Designing a minibinder against a Cronobacter phage tail assembly protein

The target is a phage tail assembly protein from Cronobacter, possibly a single domain of it.

Target sequence: MTQTNENTVTLVNPVKRGEQEISTITVIKPNAGTLRGVGLAALATCEVDALIKVLPRMTYPNLTEQEVIALELPDLMALAGKVVGFLSPTSEA

Starting binder: SPYAAVLAVLTPRQRRRFERRMREHPEILRRPEADAMLRVFEEQVRGVSDGELEMELNLFVRLMLQ

Co-folded model of the target and the binder:
Amino acid sequence: MTQTNENTVTLVNPVKRGEQEISTITVIKPNAGTLRGVGLAALATCEVDALIKVLPRMTYPNLTEQEVIALELPDLMALAGKVVGFLSPTSEA
Amino acid sequence: SPYAAVLAVLTPRQRRRFERRMREHPEILRRPEADAMLRVFEEQVRGVSDGELEMELNLFVRLMLQ
């Protein structure tokens, strides 16, 4: 499990799975396998289609693509912001 | 306000970049979801580097202009 507060998102609109709700999602740091088949340029420019493909691979519990498509915009941004944070240049110079 | 809260967590250079983007797209802050999105943005940019801010700001603007 990741160290969770910096990479954990509490959804404003929980994802419903029958009688269960998912309201807390941890975004997991990607590796090359996570990003396979997703254009790095598309992800770097925050294309929504790229986010929809990568988020199921980077969330715990794993969301489905349909659940990602159904997210309200603030919840999508909260998750996508963590993804972008993992991909951002650092100032390690 | 959520806008003011964002400014409060940014360095002066980061504020100028954020304010410039909002001036370039004045319709963003008129959207009904703007306050909710700004509250999320504040959390995403607290304490980030200038490079991280640029990426988070690109995400924010992209989603708000859809």
């Amino acid at each position: 499990m990741t160290q969770t507060n910096e990479n954990t998102v509490t959804l404003v609109n929980p994802v419903k799975r029958g009688e269960q709700e998912i309201s807390t999602i941890t975004v997991i740091k990607p590796n090359a396998g996570t990003l396979r088949g997703v254009g790095l340029a598309a992800l770097a420019t925050c294309e929504v289609d790229a986010l929809i493909k990568v988020l199921p691979r980077m969330t715990y519990p794993n969301l489905t693509e349909q659940e990602v498509i159904a997210l309200e915009l603030p919840d999508l941004m909260a998750l996508a912001g963590k993804v972008v944070g993992f991909l951002s240049p650092t100032s390690e110079a | 306000s959520p806008y003011a809260a964002v400014l409060a967590v940014l360095t002066p250079r980061q504020r100028r970049r954020f304010e410039r983007r909002m001036r370039e797209h004045p319709e963003i802050l008129r959207r009904p979801e703007a306050d909710a999105m700004l509250r999320v943005f504040e959390e995403q940019v607290r304490g980030v580097s200038d490079g991280e801010l640029e990426m988070e700001l690109n995400l924010f603007v992209r989603l708000m202009l859809q």

All structures and binding outcomes here are computed predictions, not measurements.

Mutant 1. We begin with aspartate in place of the binder's Glu52, which only grazes target Ser88 and Pro89. Predicted binding is flat relative to the starting design, which remains the parent, our best design so far. Asp52 hydrogen-bonds to target Ser88 and Thr90, but binder Met55 loses its contact with Ser88, so gain and loss may cancel.

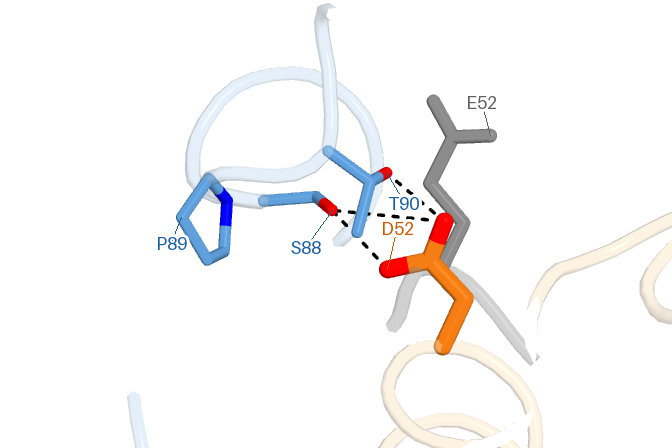
Aspartate in place of Glu52 near target Ser88, Pro89 and Thr90, with the old side chain gray, the new one orange and target residues blue. The close-ups each come from a single predicted structure, whose polar contacts are dashed; the text goes by what most predictions agree on, which may be fewer bonds.

Mutant 2. Proline goes in place of binder Phe60, a helical residue resting on target Met77. The predicted verdict is strongly destabilizing for binding, and no reliable bound arrangement emerges. Proline lacks the backbone NH that a helix needs, so it probably distorts the helix as well as removing the aromatic contact.

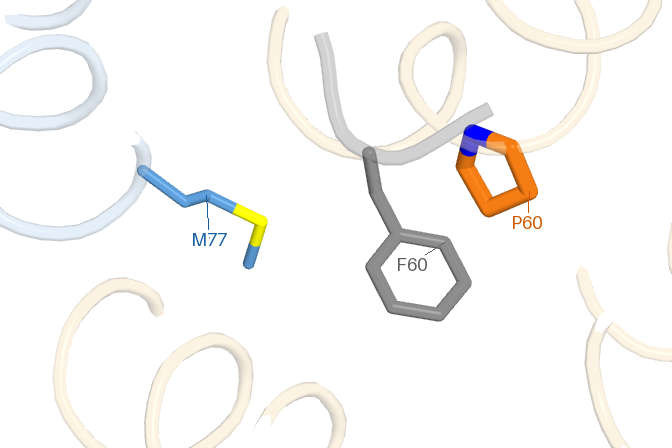
Proline in place of Phe60, overlaid on the parent's pose, with target Met77.

Mutant 3. Consider alanine in place of binder Gln44, which hydrogen-bonds to the backbone of target Ala78. Binding-wise, this mutant is predicted to be impaired. Ala44 makes no lasting contact, presumably because a methyl group cannot reach the target helix.

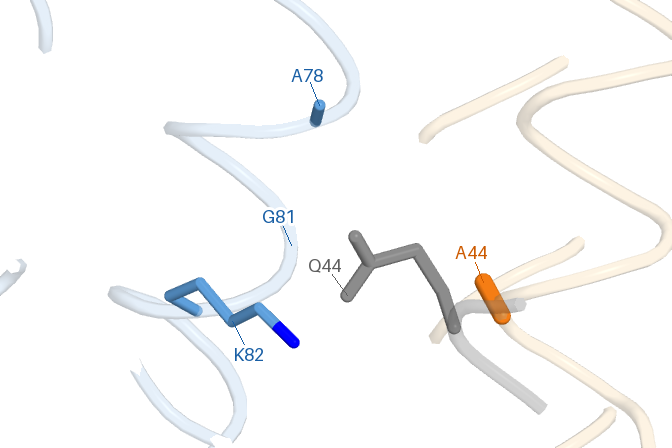
Alanine in place of Gln44, with target Ala78, Gly81 and Lys82.

Mutant 4. Phenylalanine is put in place of binder Met55, which lies against target Ala44, Val84 and Ser88. In the model, the binder appears worse at binding. The ring keeps Val84 and Ser88 but trades Ala44 for Pro89. Flexible methionine may follow this surface more easily, at least in this parent.

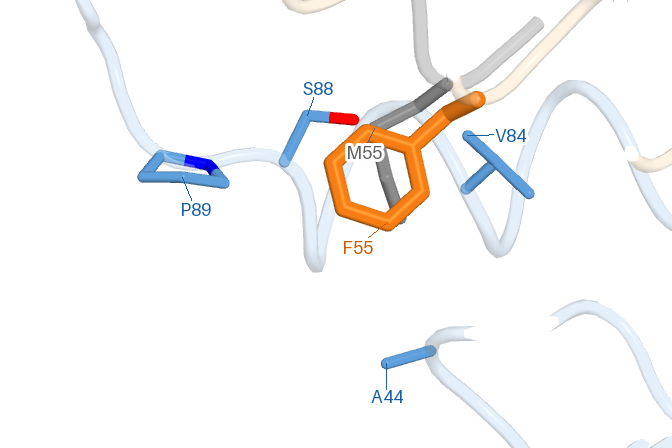
Phenylalanine in place of Met55, with target Ala44, Val84, Ser88 and Pro89.

Mutant 5. Next is glutamate in place of Gln66, the binder's last residue, which brushes target Val48 and Leu73. The substitution leaves predicted binding about where it was, and is not kept. Glu66 brushes only Leu73, and new contacts elsewhere bring no net benefit. A loosely engaged chain end probably tolerates the charge.

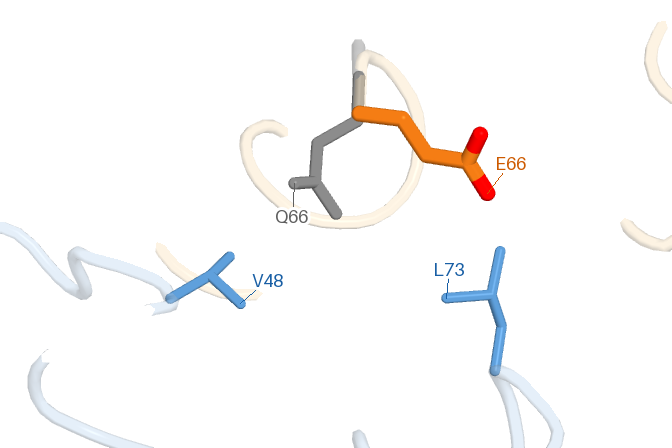
Glutamate in place of Gln66, with target Val48 and Leu73.

Mutant 6. We return to binder Glu52, marginally in touch with target Ser88 and Pro89, and put alanine in its place. This is a predicted improvement, and the mutant becomes the parent. Ala52 merely grazes Ser88, so contacts do not explain the gain. Alanine may help by favoring the helix or by removing a charge that aspartate retained.

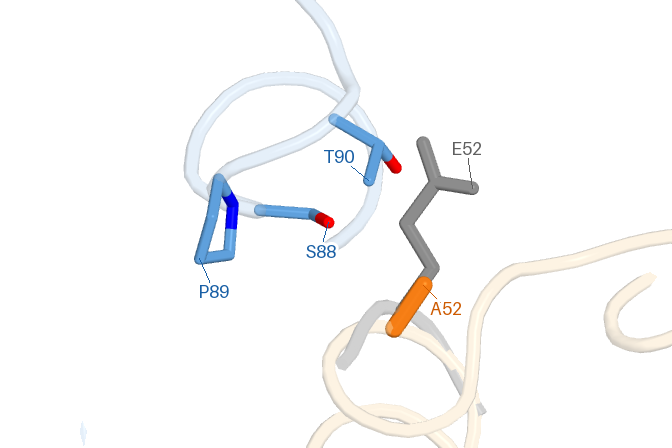
Alanine in place of Glu52, with target Ser88, Pro89 and Thr90.

Mutant 7. Alanine goes in place of Arg31, a binder loop residue that skims target Leu73. Computed binding holds about level, and the parent stands. Ala31 has no persistent contact, suggesting that the arginine contributes little.

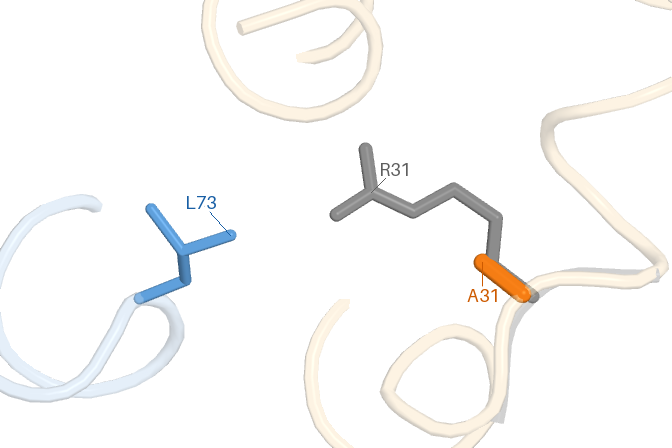
Alanine in place of Arg31, with target Leu73.

Mutant 8. Take valine in place of binder Phe41, which has only a glancing contact with target Met77. The prediction is roughly neutral, so the parent is retained. Val41 touches Met77 just as lightly, while binder Leu63 picks up target Leu76. The ring seems dispensable for binding.

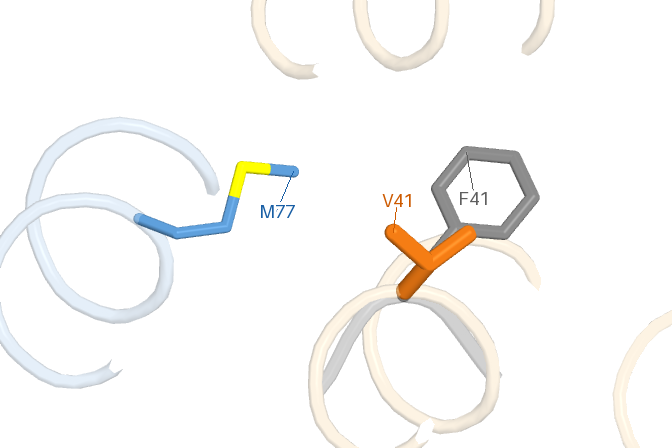
Valine in place of Phe41, with target Met77.

Mutant 9. Proline is placed in the position of binder Leu63, which sits against target Met77. Predicted binding is severely impaired, and the complex cannot be modelled with confidence. As at position 60, lost hydrophobic contact and a disturbed helix are both plausible causes, and proline cannot distinguish them.

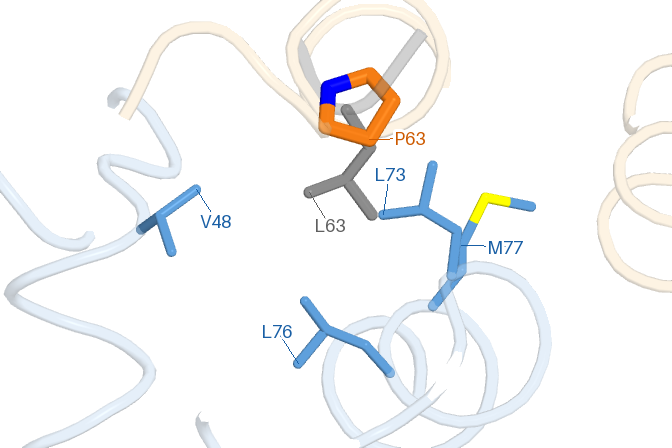
Proline in place of Leu63, overlaid on the parent's pose, with target Val48, Leu73, Leu76 and Met77.

Mutant 10. We revisit phenylalanine in place of binder Met55, which in the Ala52 parent contacts target Val84, Leu87 and Ser88. This time the binder appears no better or worse in the model, and methionine stays. Phe55 keeps only Ser88, while binder Gln44 loses its Ala78 hydrogen bond and Gly81 contact but settles against target Met77. These contacts do not explain the milder result; a substitution's effect can depend on its background.

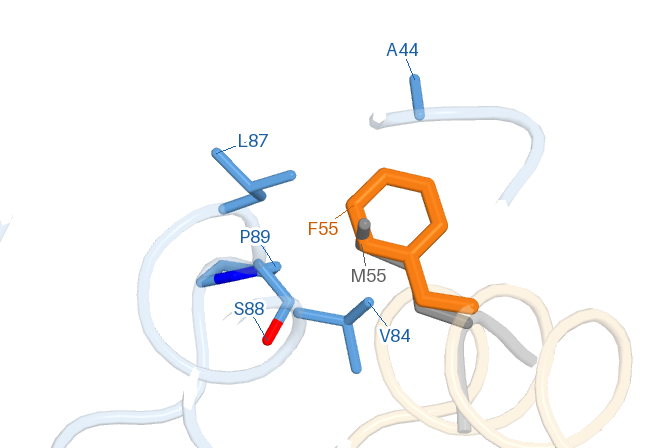
Phenylalanine in place of Met55, with target Ala44, Val84, Leu87, Ser88 and Pro89.

Mutant 11. Now consider phenylalanine in place of binder Arg62, which hydrogen-bonds to the backbone of target Thr45 and lies against Glu47. The substitution shifts predicted binding sharply for the worse. Phe62 contacts target Cys46, Glu47 and Val48, but a ring can neither donate that hydrogen bond nor complement the glutamate's charge. Extra packing apparently does not compensate.

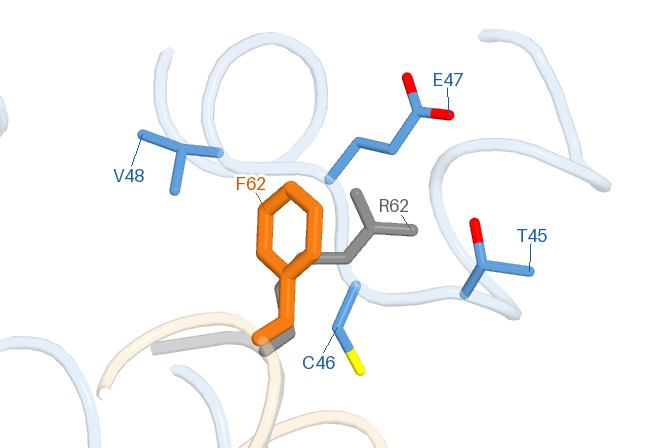
Phenylalanine in place of Arg62, with target Thr45, Cys46, Glu47 and Val48.

Mutant 12. Valine goes in place of binder Met55, whose target partners are Val84, Leu87 and Ser88. This is a predicted setback. Val55 reaches only Val84, and binder Gln44 loses target Gly81. Since the larger phenylalanine is tolerated in this parent, valine may be too short, or its branching may suit the helix poorly.

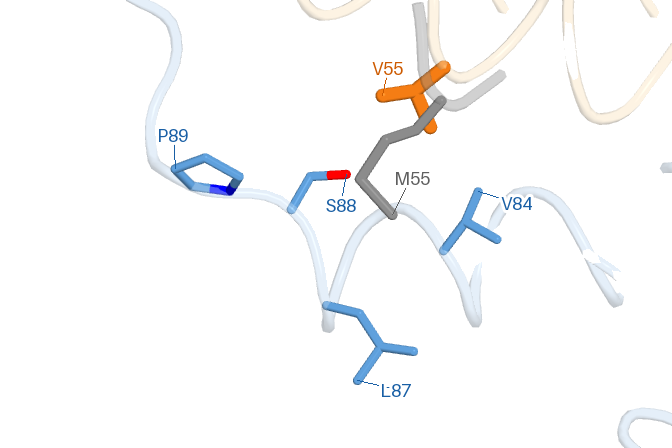
Valine in place of Met55, with target Val84, Leu87, Ser88 and Pro89.

Mutant 13. Here serine stands in place of binder Gln44, which hydrogen-bonds to the backbone of target Met77 and Ala78 and rests on Gly81. Predicted binding goes down. Like alanine, serine holds no stable contact, so polarity without length seems insufficient.

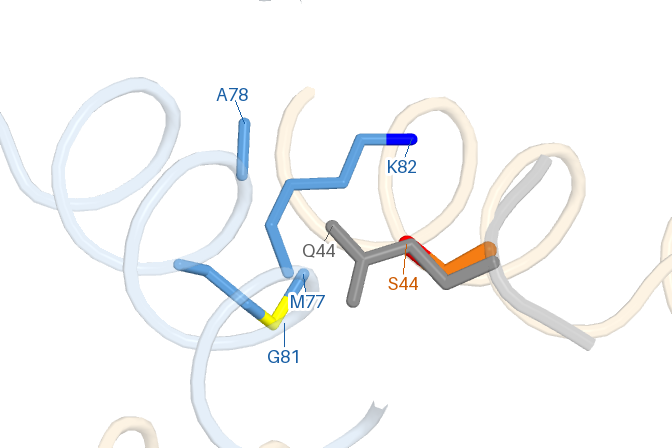
Serine in place of Gln44, with target Met77, Ala78, Gly81 and Lys82.

Mutant 14. Threonine is put in place of Ser49, a binder loop residue at the fringe of target Thr90. The computed effect is about neutral, and serine stays. Thr49 only brushes target Pro89 and Thr90. Binder Gln44 again loses its Ala78 hydrogen bond at no evident cost, suggesting that its reach matters more than that particular bond.

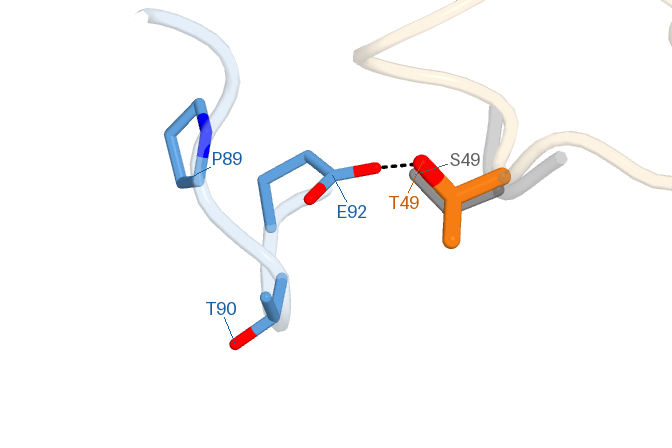
Threonine in place of Ser49, with target Pro89, Thr90 and Glu92.

Mutant 15. Take tryptophan in place of binder Val40, which nestles against target Pro74, Met77 and Ala78. Predicted binding is greatly impaired, with no dependable placement on the target. The bulky indole probably cannot fit where the two helices meet so closely.

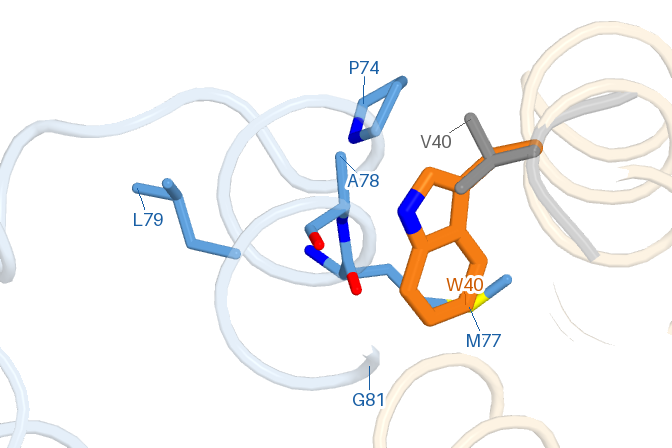
Tryptophan in place of Val40, overlaid on the parent's pose, with target Pro74, Met77, Ala78, Leu79 and Gly81.

Mutant 16. At the same site, facing target Pro74, Met77 and Ala78, we put glutamate in place of binder Val40. In the model, the binder appears far worse at binding. Glu40 keeps Met77 and Ala78 but loses Pro74, and binder Gln44 loses its Ala78 hydrogen bond. Burying a charge here is likely costly. Together with tryptophan, this points to a site for compact, nonpolar residues.

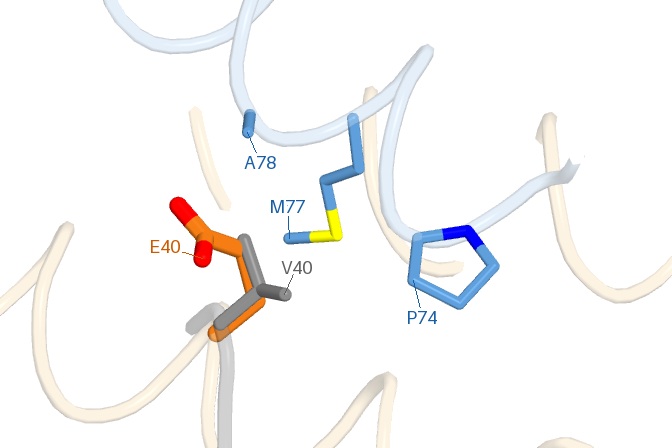
Glutamate in place of Val40, with target Pro74, Met77 and Ala78.

Mutant 17. Glutamine goes in place of binder Glu56, which lies on target Gly81 and Val84. The substitution shifts predicted binding favorably and joins Ala52 in the parent. Gln56 keeps both contacts and adds a hydrogen bond to the Gly81 backbone. The likely reason is that an amide can donate to a backbone carbonyl, whereas a carboxylate cannot.

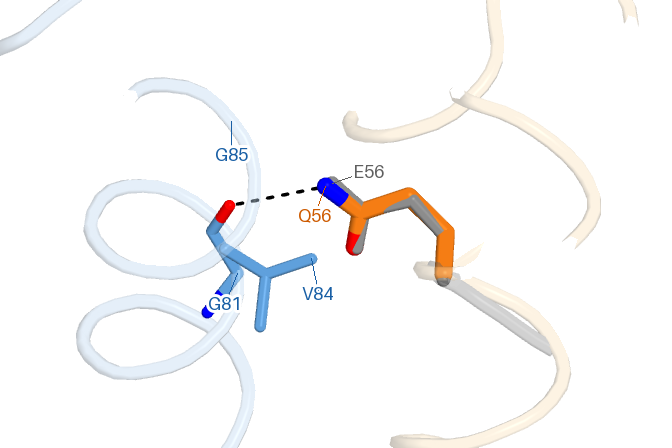
Glutamine in place of Glu56, with target Gly81, Val84 and Gly85.

Mutant 18. Consider threonine in place of binder Asn58, which scarcely meets target Cys46. This is a predicted improvement, and it is carried forward. Thr58 now packs against Cys46, its methyl group plausibly suiting the largely nonpolar cysteine better than an amide does.

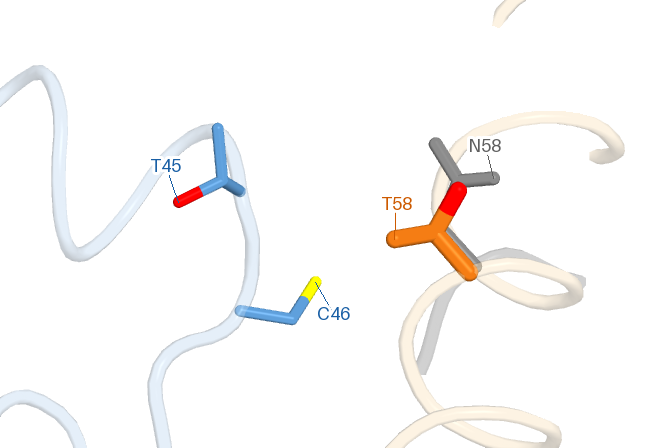
Threonine in place of Asn58, with target Thr45 and Cys46.

The best design overall carries Ala52, Gln56 and Thr58. It is predicted to bind far better than the starting design, with a confidently modelled interface.

Final binder: SPYAAVLAVLTPRQRRRFERRMREHPEILRRPEADAMLRVFEEQVRGVSDGALEMQLTLFVRLMLQ

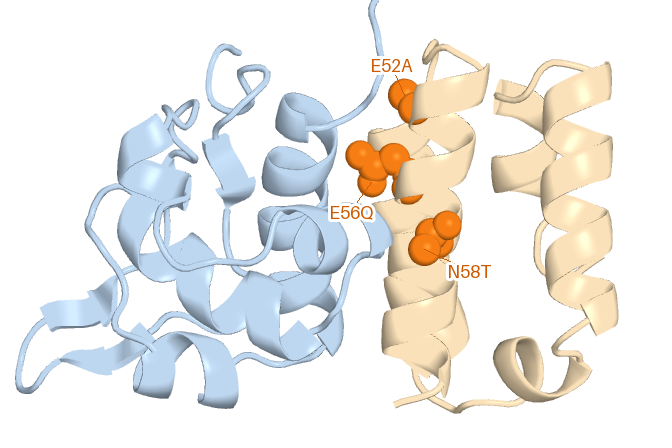
The final complex, with the target pale blue, the binder pale orange and side chains that differ from the start as orange spheres.

The predictions favor two binder helices presenting nonpolar side chains to the target surface around Met77. Binder Met37, Val40, Leu59, Phe60 and Leu63 all meet that residue, though Met37 and Leu59 are never varied. Position 40 appears to need a compact hydrophobic residue. At position 55, methionine reaches target Ala44, Val84, Leu87 and Ser88, and neither alternative improves on it.

Around this core, the predictions favor long polar side chains that reach the target backbone: binder Gln56 at target Gly81, and binder Arg62 at target Thr45, beside Glu47. Binder Gln44 is also preferred to shorter residues, although in the final model it rests on target Gly81 without a hydrogen bond. Threonine suits binder position 58, facing target Cys46, and alanine outperforms both acidic residues at 52.

Binder positions 31, 41, 49 and 66 tolerate the substitutions tried. The predictions argue against proline at 60 or 63, great bulk or negative charge at 40, short side chains at 44 or 55, and an aromatic ring in place of Arg62.